# Editing a nanobody against a Cyclobacteriaceae phage protein

The starting design was a 118-residue nanobody (VHH), modelled against a largely helical face of a phage protein from Cyclobacteriaceae. Every structure and outcome here was computed, and none was measured.

Target sequence: MISEKELKELKARLPYGYFKKTIEKSGMSERSVAYFFSGQSYNLDIHAAAIQVADEYEELKAVKLKRKNAVSHG

Starting design: QVQLQESGGGLVQPGGSLRLSCIASGRTINTFPLGWFRQVPGKERTFVSGINSSGGTTYYVNSVKGRFTISRDRAKNTVYLQMNSLKPEDTAVYYCAAQDGSSPKAYWGQGTQVTVSS

Predicted structure:
Amino acid sequence: MISEKELKELKARLPYGYFKKTIEKSGMSERSVAYFFSGQSYNLDIHAAAIQVADEYEELKAVKLKRKNAVSHG
Amino acid sequence: QVQLQESGGGLVQPGGSLRLSCIASGRTINTFPLGWFRQVPGKERTFVSGINSSGGTTYYVNSVKGRFTISRDRAKNTVYLQMNSLKPEDTAVYYCAAQDGSSPKAYWGQGTQVTVSS
């Protein structure tokens, strides 16, 4: 389903507060989300939600980098 | 229970397009979360795209955003992956998956080969 390596790589992309955000986006219970991130179970909705949380964080970081670069040159 | 069969793979040049289909039989998958995964030989199967159980939200790994579109046809019990602007790094066996919310295991298809090469 999800490998230990893939799970580790996903967790490395996640922002502070990812656990609560994943609950909110997936609509799944706190226990189910905890089991997913511990590698004890797999759930496609939780996996997809976690990827979305990570993607939104990466987008936010990209916006901040562009703003930082613009200020540095301005 | 649920049997999944992928089709639509093939050889395509970079920049080309393919549409993958995944037909379910045995039971309807209309209320299941659905996904596409891919696997390169020697590497682990990785997530590509998903659609949640209600069908209202779609998800994509960053490397395919803007190029791939997941969709479903509830009448045909089928999920699709439209793949545009294909790149050599998209070369893989593509698997569809459906997960009954009452089961810890997902149903998987047998996979369809996609090869992107000049």

Residues are numbered sequentially along each chain, not by an antibody scheme.

The nanobody used both its loops and its framework. In CDR1, Pro33 rested against target Leu44 and Asp45. In CDR2, Ser53 made a backbone hydrogen bond to target Asp45, and Tyr59 lay over target Ala48 and Gln52. In CDR3, Gln99 hydrogen-bonded to the backbone of target Tyr42 and Leu44.

From the framework, Phe37 touched target Leu44, Phe47 covered target His47 and Ile51, and Trp108 met target Met1. Binder Glu44 and the backbone of Phe47 hydrogen-bonded to target Ser3 and Glu6, respectively, while binder Lys65 formed salt bridges with target Asp55 and Glu59.

## CDR1 and CDR2 beside the target helices

Round 1 tried P33I, and predicted affinity stayed about level with the start. Isoleucine leaned on target Leu44 and Asp45 as proline had, so one nonpolar side chain took over the job of another. Contacts appeared elsewhere, including a hydrogen bond from binder Tyr59 to target Asp45, but brought no net gain. The edit was dropped.

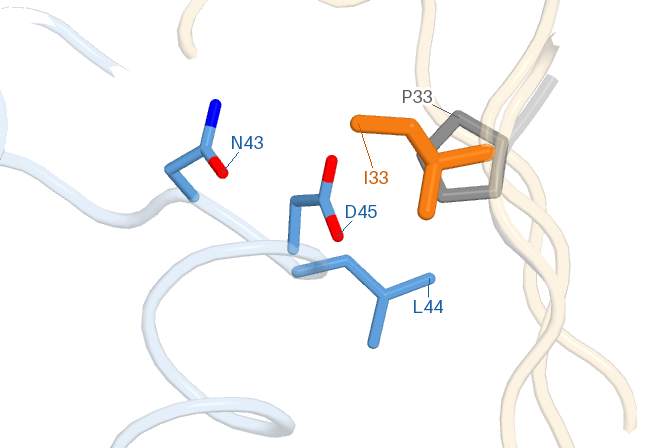
P33I is shown with target Asn43, Leu44 and Asp45, with the old side chain in gray, the new one in orange and target residues in blue. Throughout, dashed lines are the polar contacts of just the one model drawn; the discussion ignores those that don't recur across predictions.

In round 2, P33H left computed binding essentially unchanged. Histidine formed a hydrogen bond to target Asp45 but gave up proline's contact with target Leu44. The gain and loss may have offset each other, and the starting design remained the running best.

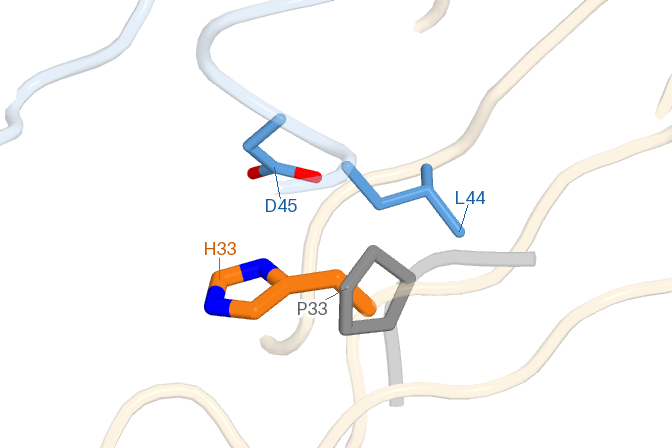
P33H is shown beside target Leu44 and Asp45.

Round 3 made T57H in CDR2, with little effect on predicted affinity. Threonine had only grazed target Gln52, and histidine only grazed target Lys25. Neither side chain appeared engaged enough to matter, and threonine stayed.

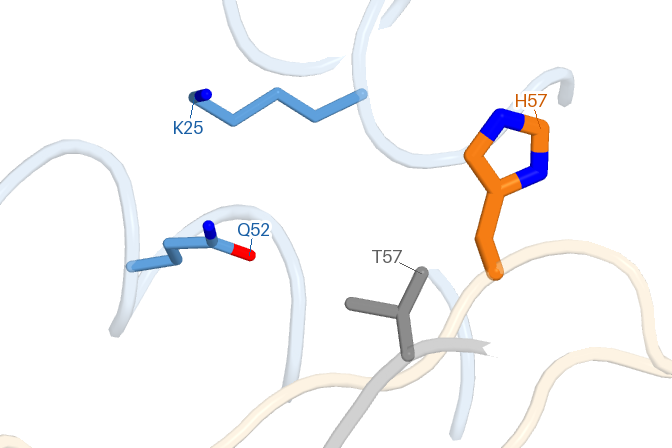
T57H appears with target Lys25 and Gln52.

## CDR3 and the loop around target Tyr42

With Q99D in round 4, predicted affinity fell. Glutamine had sat against target Asn43 and Leu44 while hydrogen-bonding to the target backbone. The aspartate variant could not be placed reliably, so its contacts were unknown. Aspartate is shorter and its charged side chain cannot donate a hydrogen bond, which plausibly made it a poor substitute for the amide. Gln99 was retained.

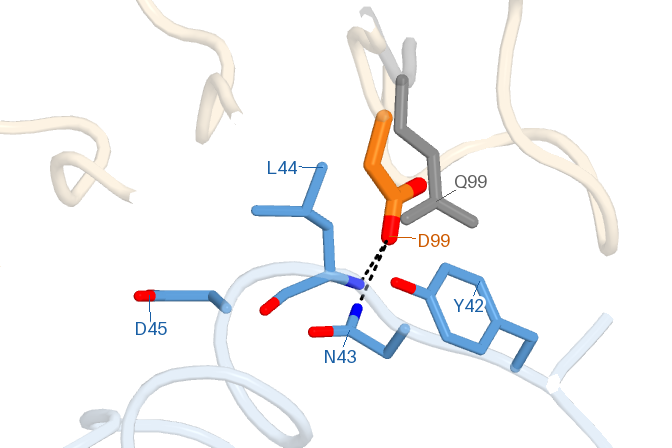
Q99D is drawn with target Tyr42, Asn43, Leu44 and Asp45.

Round 5 introduced P104G, and computed binding went up. Proline had brushed target Tyr42, whereas glycine made no persistent contact. Elsewhere, binder Asn62 gained a backbone hydrogen bond to target Asp55, while binder Pro33 and Phe37 lost their packing against target Leu44. A more flexible CDR3 may have let the nanobody settle differently, though the contacts did not clearly explain the gain. P104G was carried forward in the new running best.

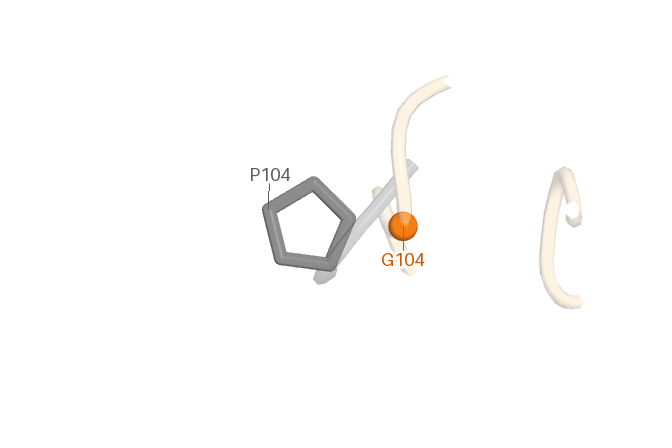
P104G is shown with no target residue near enough to be drawn.

## Around target Asp45

S53H, in round 6, was expected to leave affinity much as it was. In the running best, binder Ser53 had only a marginal contact with target Asp45. Histidine hydrogen-bonded to that aspartate through both backbone and side chain, and binder Pro33 regained target Leu44. Polar groups must give up water to pair with each other, which may be why the added bonds brought no benefit. The edit was not kept.

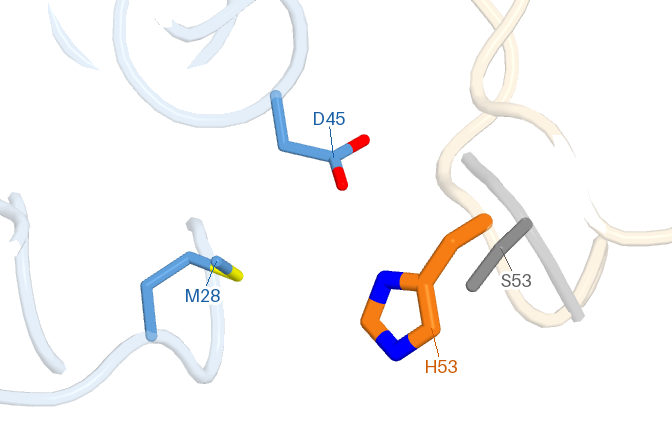
S53H is shown with target Met28 and Asp45.

Round 7 tested P33Y, and predicted affinity fell sharply. Proline had been resting on target Asp45, and the tyrosine variant gave no dependable bound arrangement. Since isoleucine and histidine had been tolerated, the still larger tyrosine probably exceeded the available room. It was discarded.

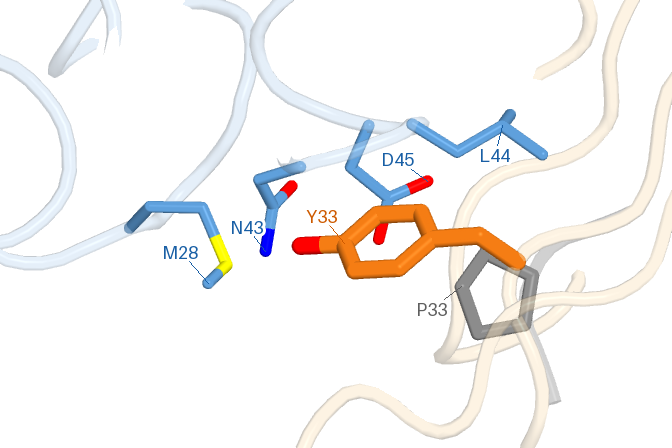
P33Y is laid onto the earlier design's pose, with target Met28, Asn43, Leu44 and Asp45 drawn.

## CDR3 near the target's N terminus

Predicted affinity rose in round 8 with A106L. Alanine had made no lasting contact, but leucine reached target Met1 and Tyr42. A methionine chain and an aromatic ring both suit a branched hydrocarbon partner, so burial of additional nonpolar surface was the likely cause. The running best became P104G+A106L.

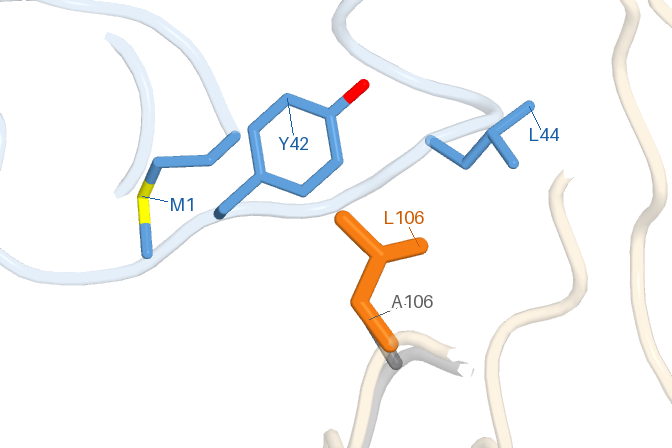
A106L appears with target Met1, Tyr42 and Leu44.

## CDR2 across target Ala48 and Ala49

In round 9, Y59H sent computed binding down steeply. In the running best, binder Tyr59 lay across target Ala48 and Ala49 and hydrogen-bonded to the backbone of target Lys25. Histidine kept the Ala48 contact and both touched and hydrogen-bonded to target Gln52, but lost Ala49 and Lys25. Its smaller ring apparently could not cover the alanines and also reach the backbone as tyrosine did. The edit was rejected.

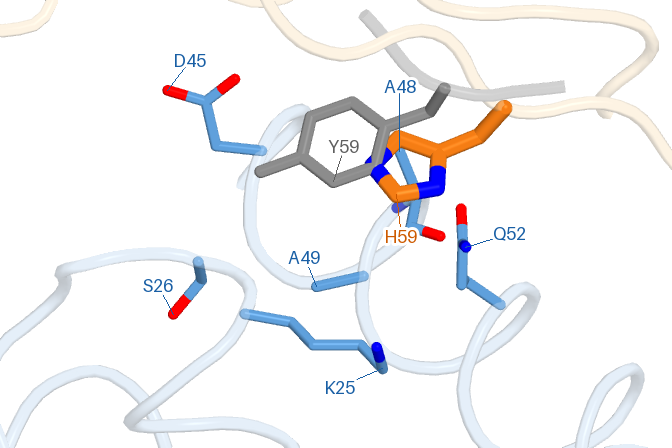
Y59H is shown among target residues including Lys25, Ala48, Ala49 and Gln52.

Round 10 tried I51L, and predicted affinity held about steady. Both isomers only skimmed target Asp45, as might be expected for a conservative swap at the fringe of the interface. Binder Tyr59 picked up a contact with target Gln52 without evident benefit, and the running best stood.

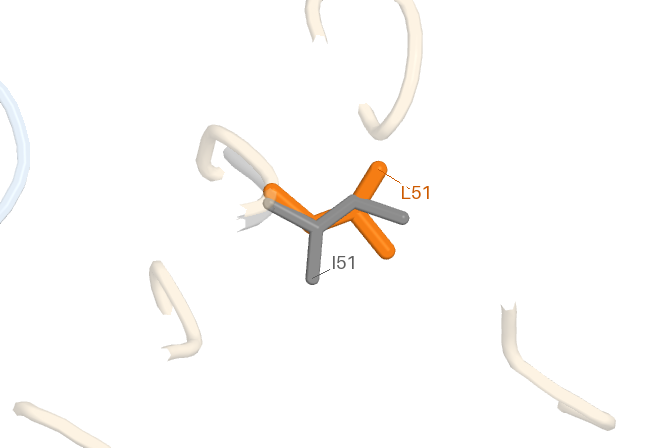
I51L is shown without target residues, none being close enough to draw.

Y59D, in round 11, gave a far lower predicted affinity. No trustworthy placement emerged for this variant. Aspartate has neither tyrosine's broad ring for target Ala48 and Ala49 nor its reach toward the backbone of target Lys25, and it would bring charge to a nonpolar patch. Together with Y59H, this suggested that the position depended on tyrosine's size and shape. Tyr59 stayed.

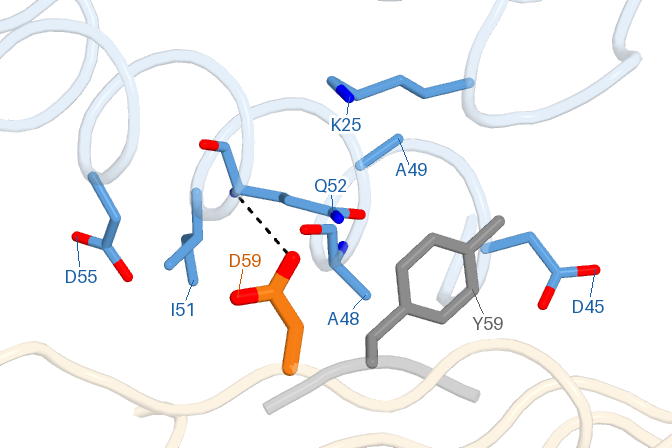
Y59D is drawn with target residues including Lys25, Asp45, Ala48, Ala49 and Asp55.

## The CDRs around target Leu44 and Asp45

Round 12 made A97F in CDR3, which was expected to reduce affinity greatly. Alanine had lightly touched target Leu44, and the phenylalanine variant could not be positioned with confidence. A nearby leucine does not guarantee space for an aromatic ring, and the added bulk may have crowded the interface or the base of CDR3. Alanine was retained.

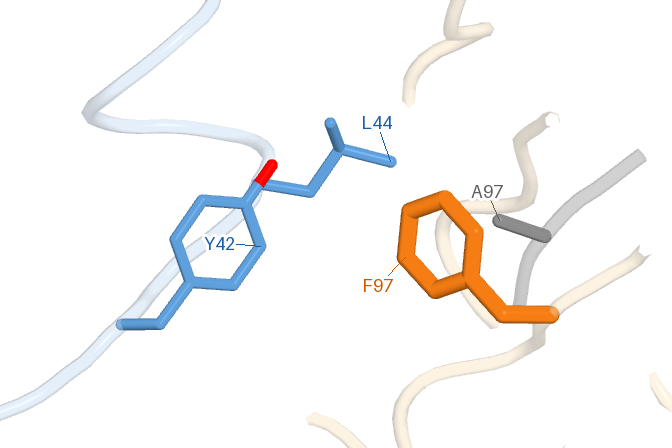
A97F is shown beside target Tyr42 and Leu44.

Computed binding went down in round 13 with N52F. Asparagine had scarcely met target Asp45, whereas phenylalanine pressed against target Asp45, Ala48 and Ala49. Binder Pro33, Phe37 and Ser53 also gained contacts. However, binder Tyr59 lost target Ala49 and its bond to the backbone of target Lys25, and binder Asn62 lost its backbone bond to target Asp55. The new ring seemed to displace interactions worth more than those it added, and it was not kept.

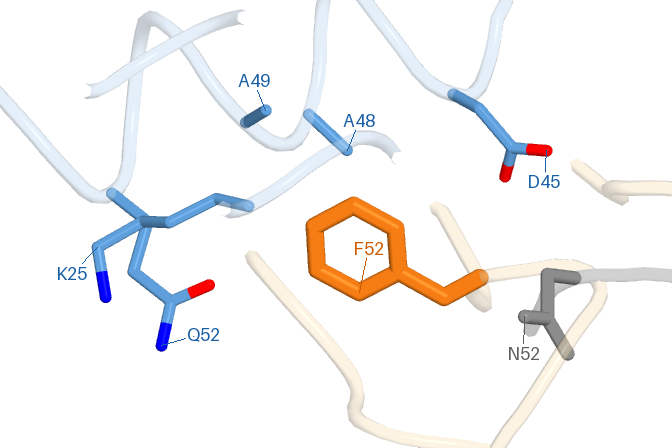
N52F appears with target Lys25, Asp45, Ala48, Ala49 and Gln52.

Round 14 tested P33S, and predicted affinity was higher. Where proline had simply rested against target Asp45, serine hydrogen-bonded to it. The bond alone was an incomplete explanation, because histidine had also made one without a gain, although on the starting background. A small hydroxyl-bearing side chain may have satisfied the carboxylate without the cost of fitting a ring. The running best became P33S+P104G+A106L.

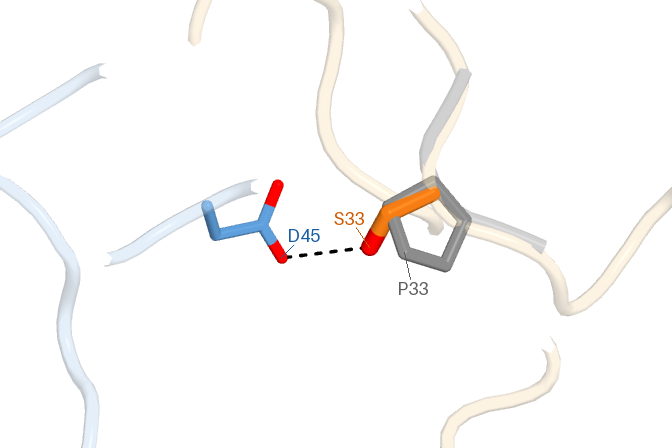
P33S is shown with target Asp45.

## The CDR2 rim and CDR3

In round 15, T57D lowered predicted affinity. Threonine and aspartate each made only glancing contact with target Lys25, and no salt bridge formed. Binder Phe37 regained target Leu44, so the contacts did not explain the decline. Given that histidine had been tolerated here, an unpaired negative charge was one possible cause. The edit was dropped.

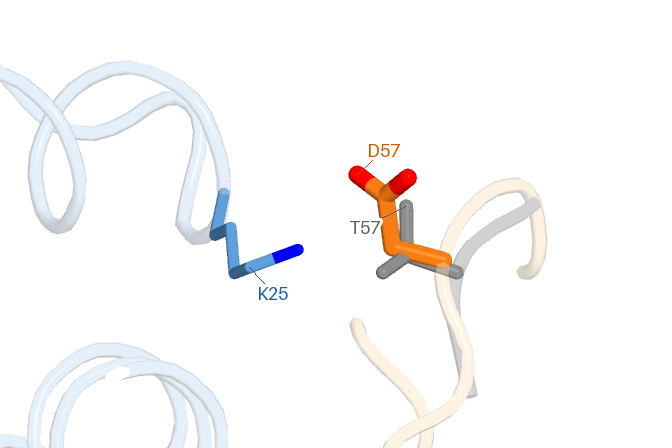
T57D is drawn beside target Lys25.

Round 16 tried Q99R, and computed binding went down. Arginine lay against target Asn43 and Leu44, and binder Phe37 also reached that leucine, but glutamine's hydrogen bonds to the backbone of target Tyr42 and Leu44 were gone. With both a shorter acid and a longer base faring worse, the length and geometry of the neutral amide seemed to matter. The running best was unchanged.

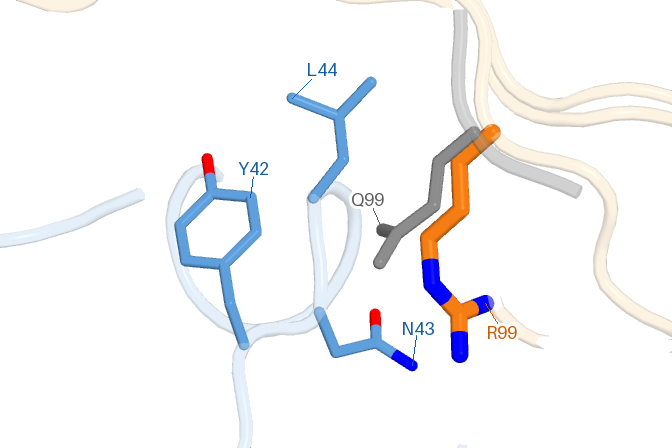
Q99R is shown with target Tyr42, Asn43 and Leu44.

## The interface as a whole

The best design overall was P33S+P104G+A106L. Its predicted affinity was far higher than that of the start, and its interface was modelled with confidence.

Final design: QVQLQESGGGLVQPGGSLRLSCIASGRTINTFSLGWFRQVPGKERTFVSGINSSGGTTYYVNSVKGRFTISRDRAKNTVYLQMNSLKPEDTAVYYCAAQDGSSGKLYWGQGTQVTVSS

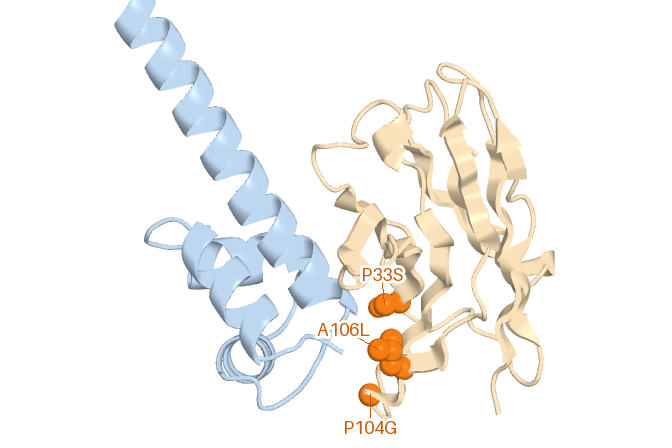
The whole final complex is shown with the target in pale blue, the binder in pale orange and the side chains that differ from the start as orange spheres.

In this complex, binder Phe47 lay on target Ala48 and Ile51, and binder Trp108 on target Met1. Binder Asn62 hydrogen-bonded to target Asp55 and Glu59, the pair that binder Lys65 had engaged at the start. Binder Glu44 sat close to the like-charged target Glu6, a possible liability. These framework positions were never edited, so their importance remained untested.

For this target, the predictions favored keeping tyrosine at binder position 59, to span target Ala48 and Ala49 and reach the backbone of target Lys25, and glutamine at 99, to bond with the backbone of target Tyr42 and Leu44. They also favored a small hydrogen-bond donor at 33 facing target Asp45, a leucine-sized nonpolar side chain at 106 against target Met1 and Tyr42, and glycine at 104, whose benefit appeared indirect. They argued against large aromatic side chains at 33, 52 and 97, histidine or aspartate at 59, aspartate at 57, and aspartate or arginine at 99. Extra contacts were not expected to enhance affinity when they came at the expense of those made by binder Tyr59 or Gln99.